The surface this binder covers on acylphosphatase from Andreprevotia lacus is built around an exposed beta strand near the end of the chain. A helix lies to one side, more strands lie to the other, and a loop trails off the end.

The target: MGERGCMAAGKAGRTLCIIGCAMDAVRHESLLRLSAATGLHMQVTAQTDENLELCVAGPDAGIESFAQDILDGALGRKPVAVTLQNGPMRIYLRRAPDSV

The starting design, a 94-residue minibinder: SLEKRYKKYKGLSKKEVKKLIKDIIQKYKNKALSYPEEEDEDGYYKIEISKGKTKKGKKVIVIDVEEPGKPIEQPRREVVEYDEDDLNYVNFFN

Computed backbone of the complex, before any changes:
Amino acid sequence: MGERGCMAAGKAGRTLCIIGCAMDAVRHESLLRLSAATGLHMQVTAQTDENLELCVAGPDAGIESFAQDILDGALGRKPVAVTLQNGPMRIYLRRAPDSV
Amino acid sequence: SLEKRYKKYKGLSKKEVKKLIKDIIQKYKNKALSYPEEEDEDGYYKIEISKGKTKKGKKVIVIDVEEPGKPIEQPRREVVEYDEDDLNYVNFFN
Repeated sequence: MGERGCMAAGKAGRTLCIIGCAMDAVRHESLLRLSAATGLHMQVTAQTDENLELCVAGPDAGIESFAQDILDGALGRKPVAVTLQNGPMRIYLRRAPDSV
Repeated sequence: SLEKRYKKYKGLSKKEVKKLIKDIIQKYKNKALSYPEEEDEDGYYKIEISKGKTKKGKKVIVIDVEEPGKPIEQPRREVVEYDEDDLNYVNFFN
């Protein structure tokens, strides 16, 4: 198994990517607050001017709450997508309205 | 009216399995990109890709898609038989 995973606070975690959201100091603080509120250890592992990559470790229910809050705009902007790997892959995509 | 909510695939090579999964994800990415984001839009597509086995023990990849605003009883499911190869580290989103 090629599952290398990632580590947050010495615990095996899952890679969580936030698509369509750039980092700044306010968002970093929001991520820290949100990770604490959902019972997760969190570390920012990569960033671009469009995307954030995190390692999150903790209960799956907490990871799901964390992802859904981010999708709902907890970082001050609603991202296009949140993806989760290292285990069952999950992709949350913001819906465009169906025209049909 | 009853709609087929799952589909099964057999005999695909490792490369064909990867392409199928990417094609499914791309379909929903295209739907998401067809309309500008709005603050009032509800929900998100949830795509989950996991491993499982048939009752005969055949390894499968299970792809579950939940559409936003739809009852849970209507998720789409695609089941793909695959060989022993490991697919866990493939980034299907890009």

The structures and the effects on binding are all computed, so read them as plausible guesses rather than measurements.

At the start, the binder lays its first strand alongside the target's, with backbone hydrogen bonds from its Tyr45, Ile47 and Ile49 to the target's Leu93, Ile91 and Met89. Each mutant is built on the working design, the best so far, and its edits stay only if it comes out ahead.

Introduce Ala32Asp, Lys46Arg and Ile47Thr, and what you get is a steep decline in predicted binding. Binder Lys46 had a salt bridge to target Glu64, Ile47 paired with the target strand, and Ala32 only grazed the target. The mutant has no reliable docked structure, so we can't tell which edit is responsible.

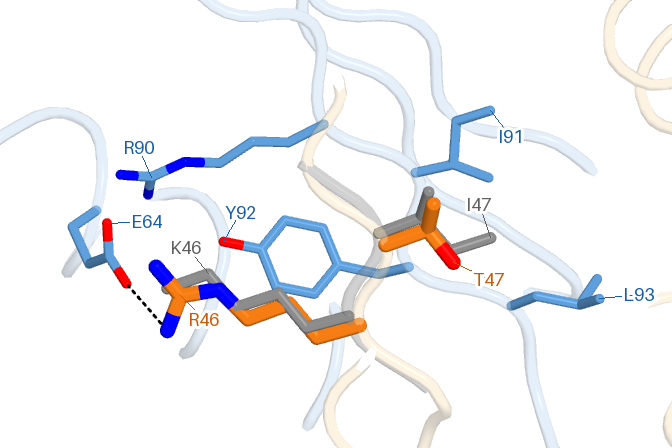
Lys46Arg and Ile47Thr near target Glu64, Arg90 and Ile91, with old side chains in gray, new ones in orange and target residues in blue. Only one of the repeated predictions is pictured each time, with dashes for its possible hydrogen bonds; a bond that most other predictions lack is treated as absent in the text.

Predicted binding for the Glu38Asp, Glu81Asp and Tyr89Phe mutant is stronger than for the working design. The two acidic loop positions make no lasting contact before or after. In the binder's third helix, though, Phe89 rests against target Met89, where the tyrosine had no steady partner. Dropping the hydroxyl may suit this greasy spot, although the edits aren't tested separately. All three carry forward.

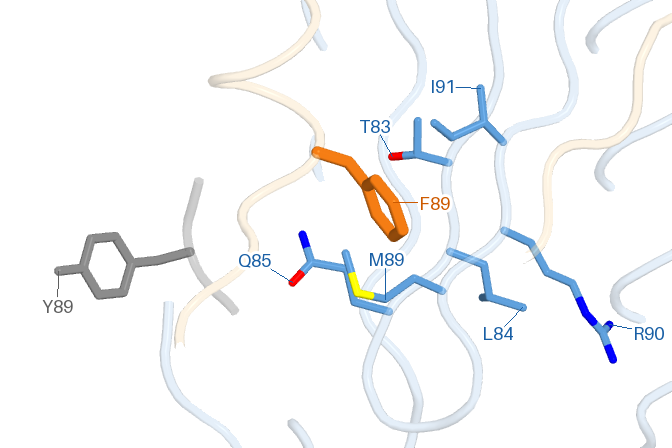
Tyr89Phe near target Thr83, Met89 and Ile91, with the old binder overlaid on the new pose.

Between the working design and the Leu33Val, Asp42Gly and Ile47Ala mutant, the working design is the better predicted binder by far. Ala47 keeps the backbone bond to target Ile91, but Gly42 loses the loop's hydrogen bond to target Arg95. The binder shifts, and its second helix gives up several contacts. Smaller side chains and a floppier loop may leave it poorly braced.

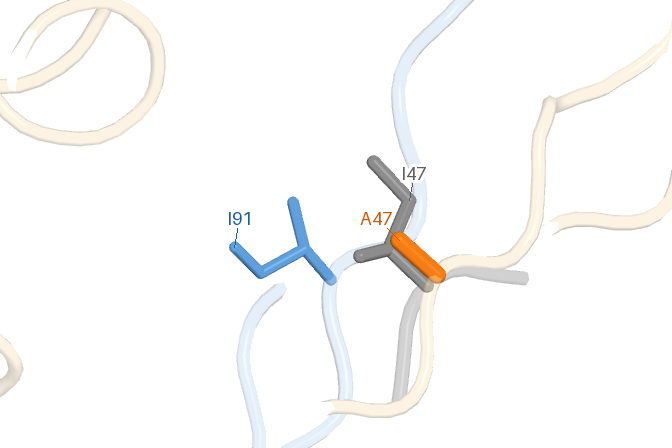
Ile47Ala beside target Ile91.

Ile49Leu, evaluated alone, hurts predicted binding. Leucine keeps the backbone bond to target Met89 but no longer nestles against that residue. Isoleucine branches right next to the backbone, a shape that suits strands and probably fits better here.

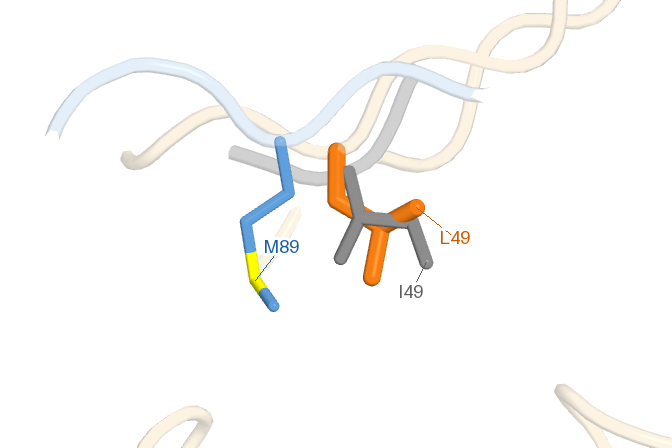
Ile49Leu beside target Met89.

Lys29Gly, Lys46Phe and Ile47Tyr are expected to weaken binding greatly. Binder Lys29 leaned on target Leu93, and Lys46 lay against target Arg90 and Tyr92. With a glycine in the helix and two new rings on the strand, no convincing complex emerges, which leaves the cause open.

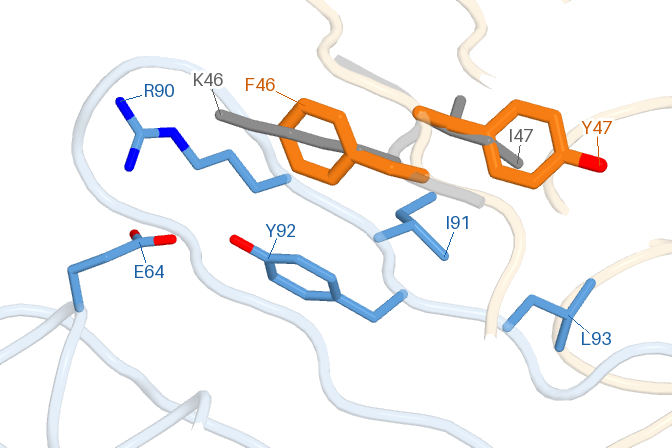
Lys46Phe and Ile47Tyr near target Arg90, Ile91 and Tyr92.

Put in Glu48Leu and predicted binding drops sharply. This strand glutamate formed a salt bridge with target Arg90 and touched Pro88. Leucine still reaches the arginine but can't answer its charge, and the binder moves. The charge pair likely helps hold the strands in place.

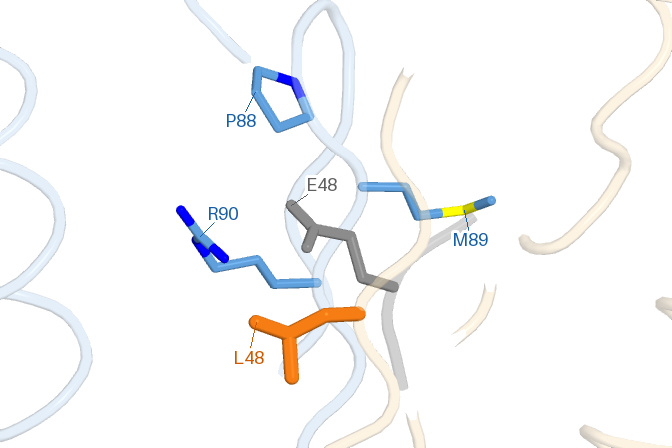
Glu48Leu near target Pro88 and Arg90.

With Tyr44Trp, modelled binding is weaker than for the working design. Both rings sit against Gln68 and Leu71 on the target's helix and Tyr92 on its strand, but only tyrosine hydrogen-bonds to Gln68. A bigger ring apparently doesn't make up for the missing hydroxyl.

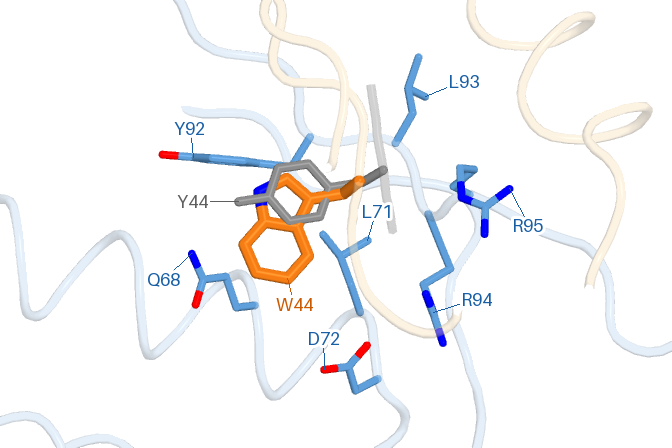
Tyr44Trp among target Gln68, Leu71 and Tyr92.

Set the Tyr35Met, Ile47Tyr and Glu67Gln mutant against the working design, and the prediction heavily favors the working design. Binder Tyr35 hydrogen-bonded to target Arg95 and Glu67 formed a salt bridge with it, and both links vanish. Tyr47 adds packing against target Ile91 and Leu93, but the binder is displaced. The new packing may be poor payment for the arginine's lost partners.

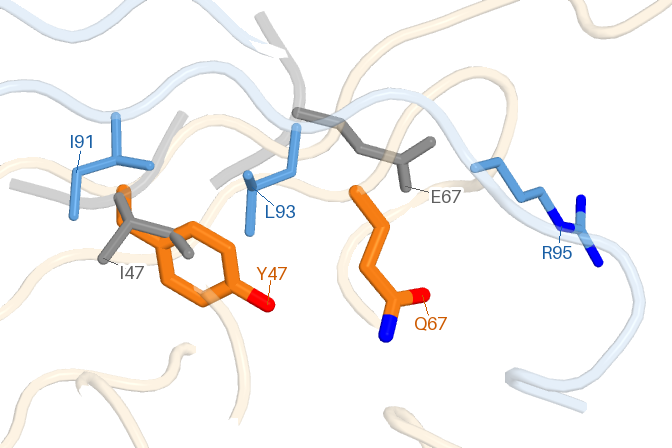
Ile47Tyr and Glu67Gln near target Ile91, Leu93 and Arg95.

Evaluated together, Leu33Val, Asp42Pro and Lys46Arg help predicted binding. Their own contacts hardly change: Val33 grazes target Pro97, Pro42 keeps the backbone bond to target Arg95, and Arg46 lies along target Arg90 and Tyr92 as lysine did. Nearby, binder Glu37 gains a salt bridge to target Lys78. Proline may steady the loop, but the credit belongs to the set, and all three join the working design.

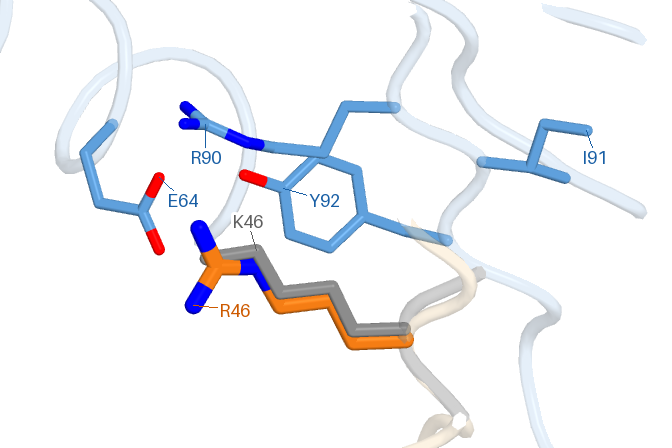
Lys46Arg near target Glu64, Arg90 and Tyr92.

Glu37Leu, Pro42Glu and Phe93Leu are expected to cost a great deal of binding. Leu37 can't keep the salt bridge to target Lys78, and Glu42 loses the bond to target Arg95. In the third helix, binder Phe93 covered the target's Ile19, Ala81, Thr83, Ile91 and Leu93, whereas leucine only skims Thr83 and Gln85 as the binder shifts. That broad, mostly nonpolar patch probably suits a flat ring.

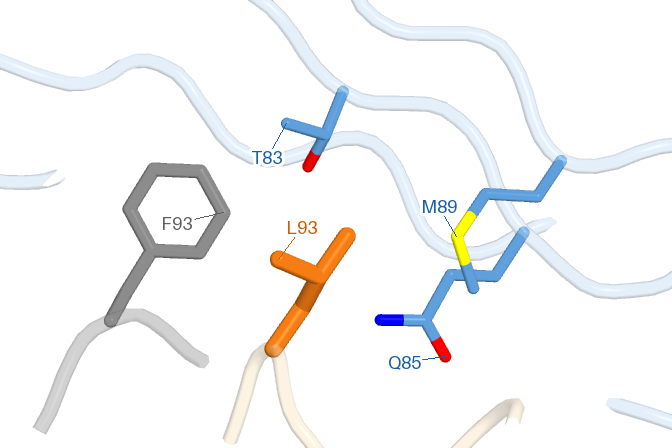
Phe93Leu near target Thr83, Gln85 and Met89, with the old binder overlaid on the new pose.

Introduce Pro42Asp alone and you get a large fall in predicted binding. The restored aspartate has no stable contact, so the bond to target Arg95 goes. So do the salt bridges from binder Glu37 and Glu41 to target Lys78 and Arg95. This suggests that the rigid proline positions its neighbors in the loop.

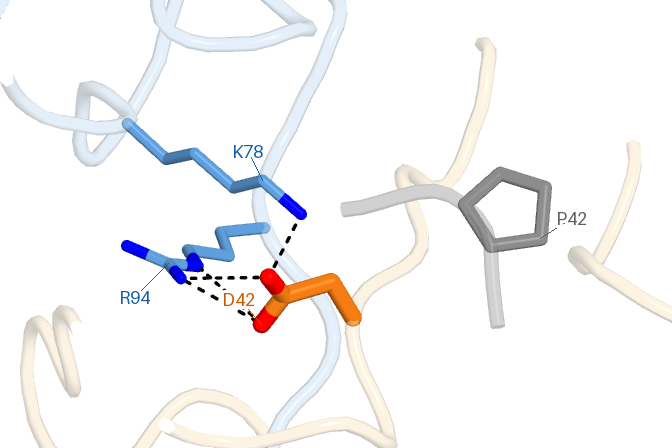
Pro42Asp with target Lys78 and Arg94, the old binder overlaid on the new pose.

Computed binding for the Ala32Gly, Tyr45Phe and Phe89Leu mutant is far below that of the working design. Gly32 loses alanine's backbone bond to target Ala96, and Phe45 stays paired with the target strand but comes off Arg95. Binder Leu89 actually reaches further than phenylalanine did, touching target Thr83 and Ile91 as well as Met89. More contact in one place doesn't guarantee a better design.

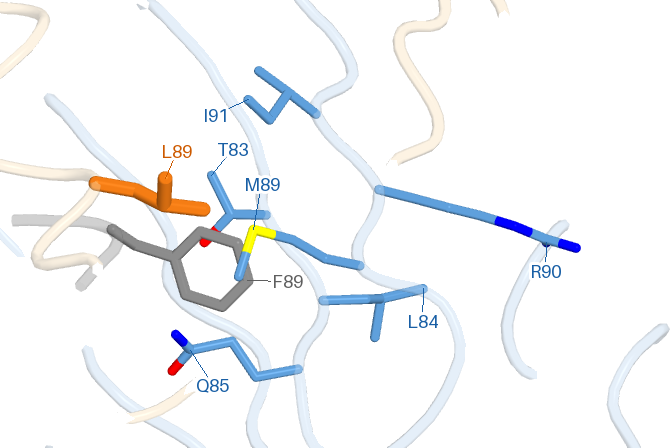
Phe89Leu near target Thr83, Met89 and Ile91.

Of the working design and the Tyr44Leu, Glu48Tyr and Ser50Val mutant, the working design is predicted to bind much better. The edits remove the hydroxyl that bonded to target Gln68, the charge that paired with target Arg90, and the serine resting on target Pro88. No dependable binding position is found, perhaps because the strand loses polar anchors at both ends.

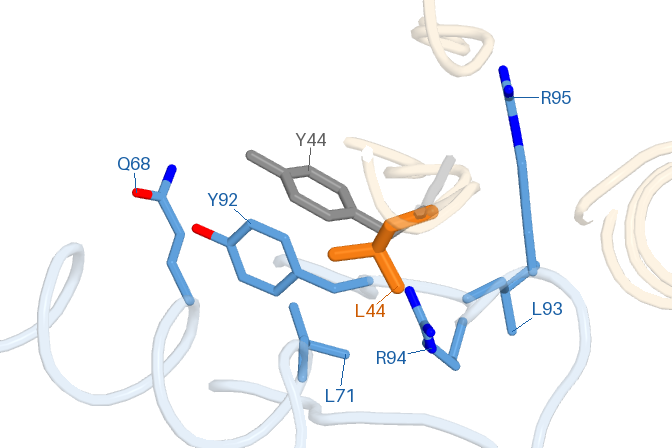
Tyr44Leu near target Gln68, Leu71 and Tyr92, with the mutant overlaid on the earlier design's pose.

Taken together, Tyr45Phe, Arg46Ala and Leu87Ile badly hurt predicted binding. Phe45 trades contact with target Arg95 for packing on Leu93. Ala46 still touches target Tyr92 but falls short of Arg90, and Ile87 swaps packing on target Met89 for a backbone bond to Gln85. Removing the positive charge beside Arg90 doesn't rescue the set, possibly because the long side chain's packing matters more.

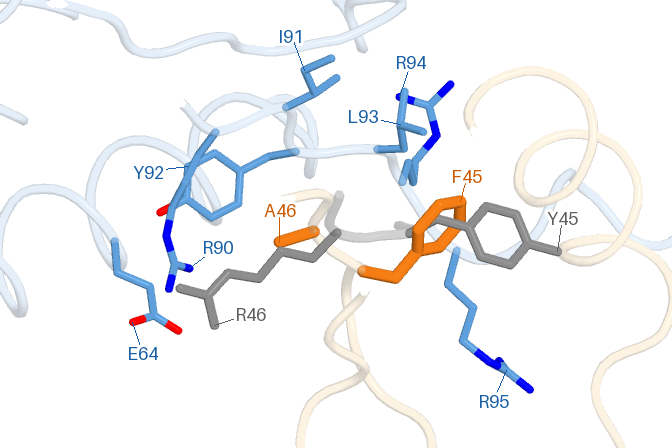
Tyr45Phe and Arg46Ala along the target's Arg90 to Arg95 stretch.

Val33Leu is expected to improve binding. At this spot in the binder's second helix, valine only brushed target Pro97, while the longer leucine settles against it. Leucine also suits helices better, and these advantages seem to outweigh the loss of binder Glu37's salt bridge to target Lys78. The edit is kept, restoring the starting residue.

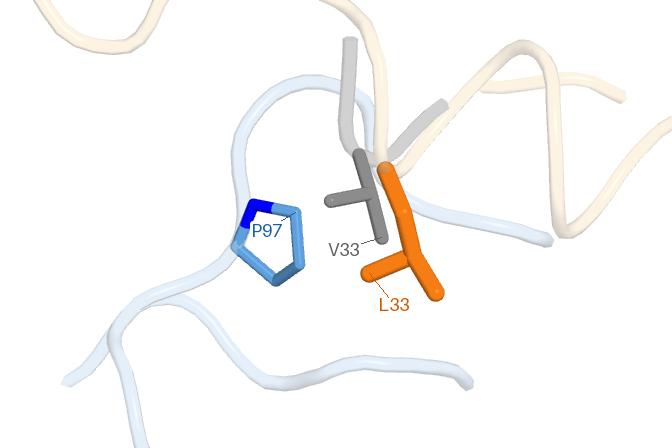
Val33Leu beside target Pro97.

Bring in Tyr44Met, Tyr45Phe and Asp85Asn, and predicted binding declines. Met44 keeps tyrosine's packing and also reaches target Glu64, but loses the hydrogen bond to Gln68, as tryptophan did. Phe45 retains its contacts, and binder position 85 has no steady ones either way. The lost bond is a plausible contributor, though binder Ala32, Tyr35 and Ile49 lose contacts too.

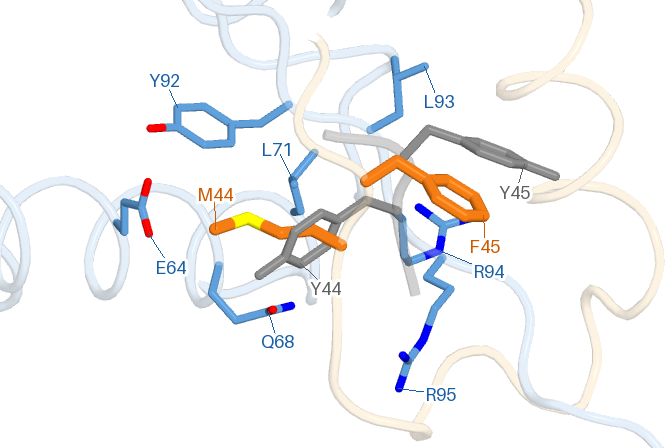
Tyr44Met and Tyr45Phe near target Gln68, Leu71, Leu93 and Arg95.

For Pro42Asp, now with leucine at position 33, modelled binding is much weaker than for the working design. Neither residue at 42 does more than graze the target here, yet binder Leu33 comes off target Pro97, Tyr45 off Leu93 and Arg46 off Arg90. Proline's value again seems to lie in shaping the binder.

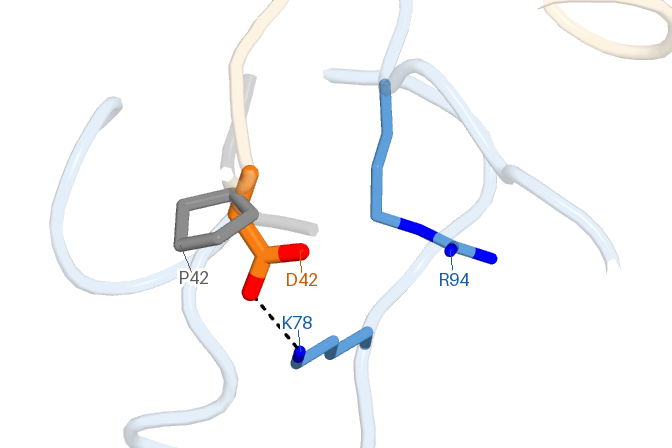
Pro42Asp with target Lys78 and Arg94.

The best design overall is the one that emerges from Val33Leu. It differs from the start by Glu38Asp, Asp42Pro, Lys46Arg, Glu81Asp and Tyr89Phe, and it is predicted to bind far better, with a confidently modelled interface.

Its sequence: SLEKRYKKYKGLSKKEVKKLIKDIIQKYKNKALSYPEDEDEPGYYRIEISKGKTKKGKKVIVIDVEEPGKPIEQPRREVVDYDEDDLNFVNFFN

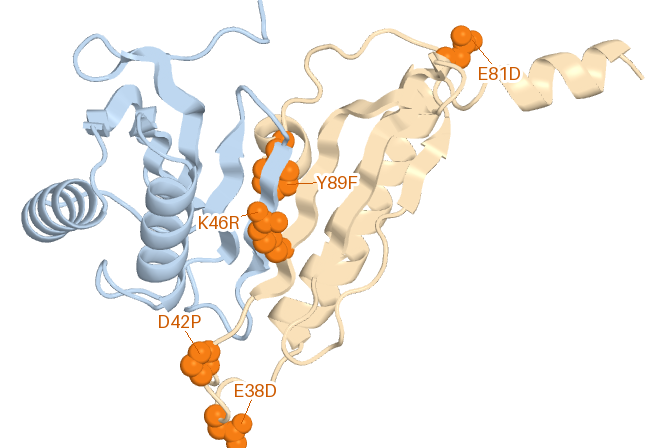
The final complex, with the target in pale blue, the binder in pale orange and side chains that differ from the start as orange spheres.

So what does this target want? The predictions favor a binder strand paired with the target's Met89, Ile91 and Leu93. Along it, the clearest preferences are Tyr44 to hydrogen-bond with target Gln68, an acidic Glu48 for target Arg90, and a branched Ile49 against target Met89. Binder Arg46 supplies a long side chain that lies on target Tyr92 and, in the final model, forms a salt bridge with Glu64. Tyr45 and Ile47 look worth keeping, though they are only ever changed alongside other residues.

Around the strand, the predictions favor a rigid proline at binder position 42, a leucine at 33 that reaches target Pro97, and acidic loop residues, such as Asp40, facing target Lys78 and Arg94. Binder Phe89 and Phe93 cover the nonpolar patch around target Ile91, although neither is tested alone. The things to avoid are trading polar partners for plain bulk, returning position 42 to aspartate and, more tentatively, putting glycine in the second helix.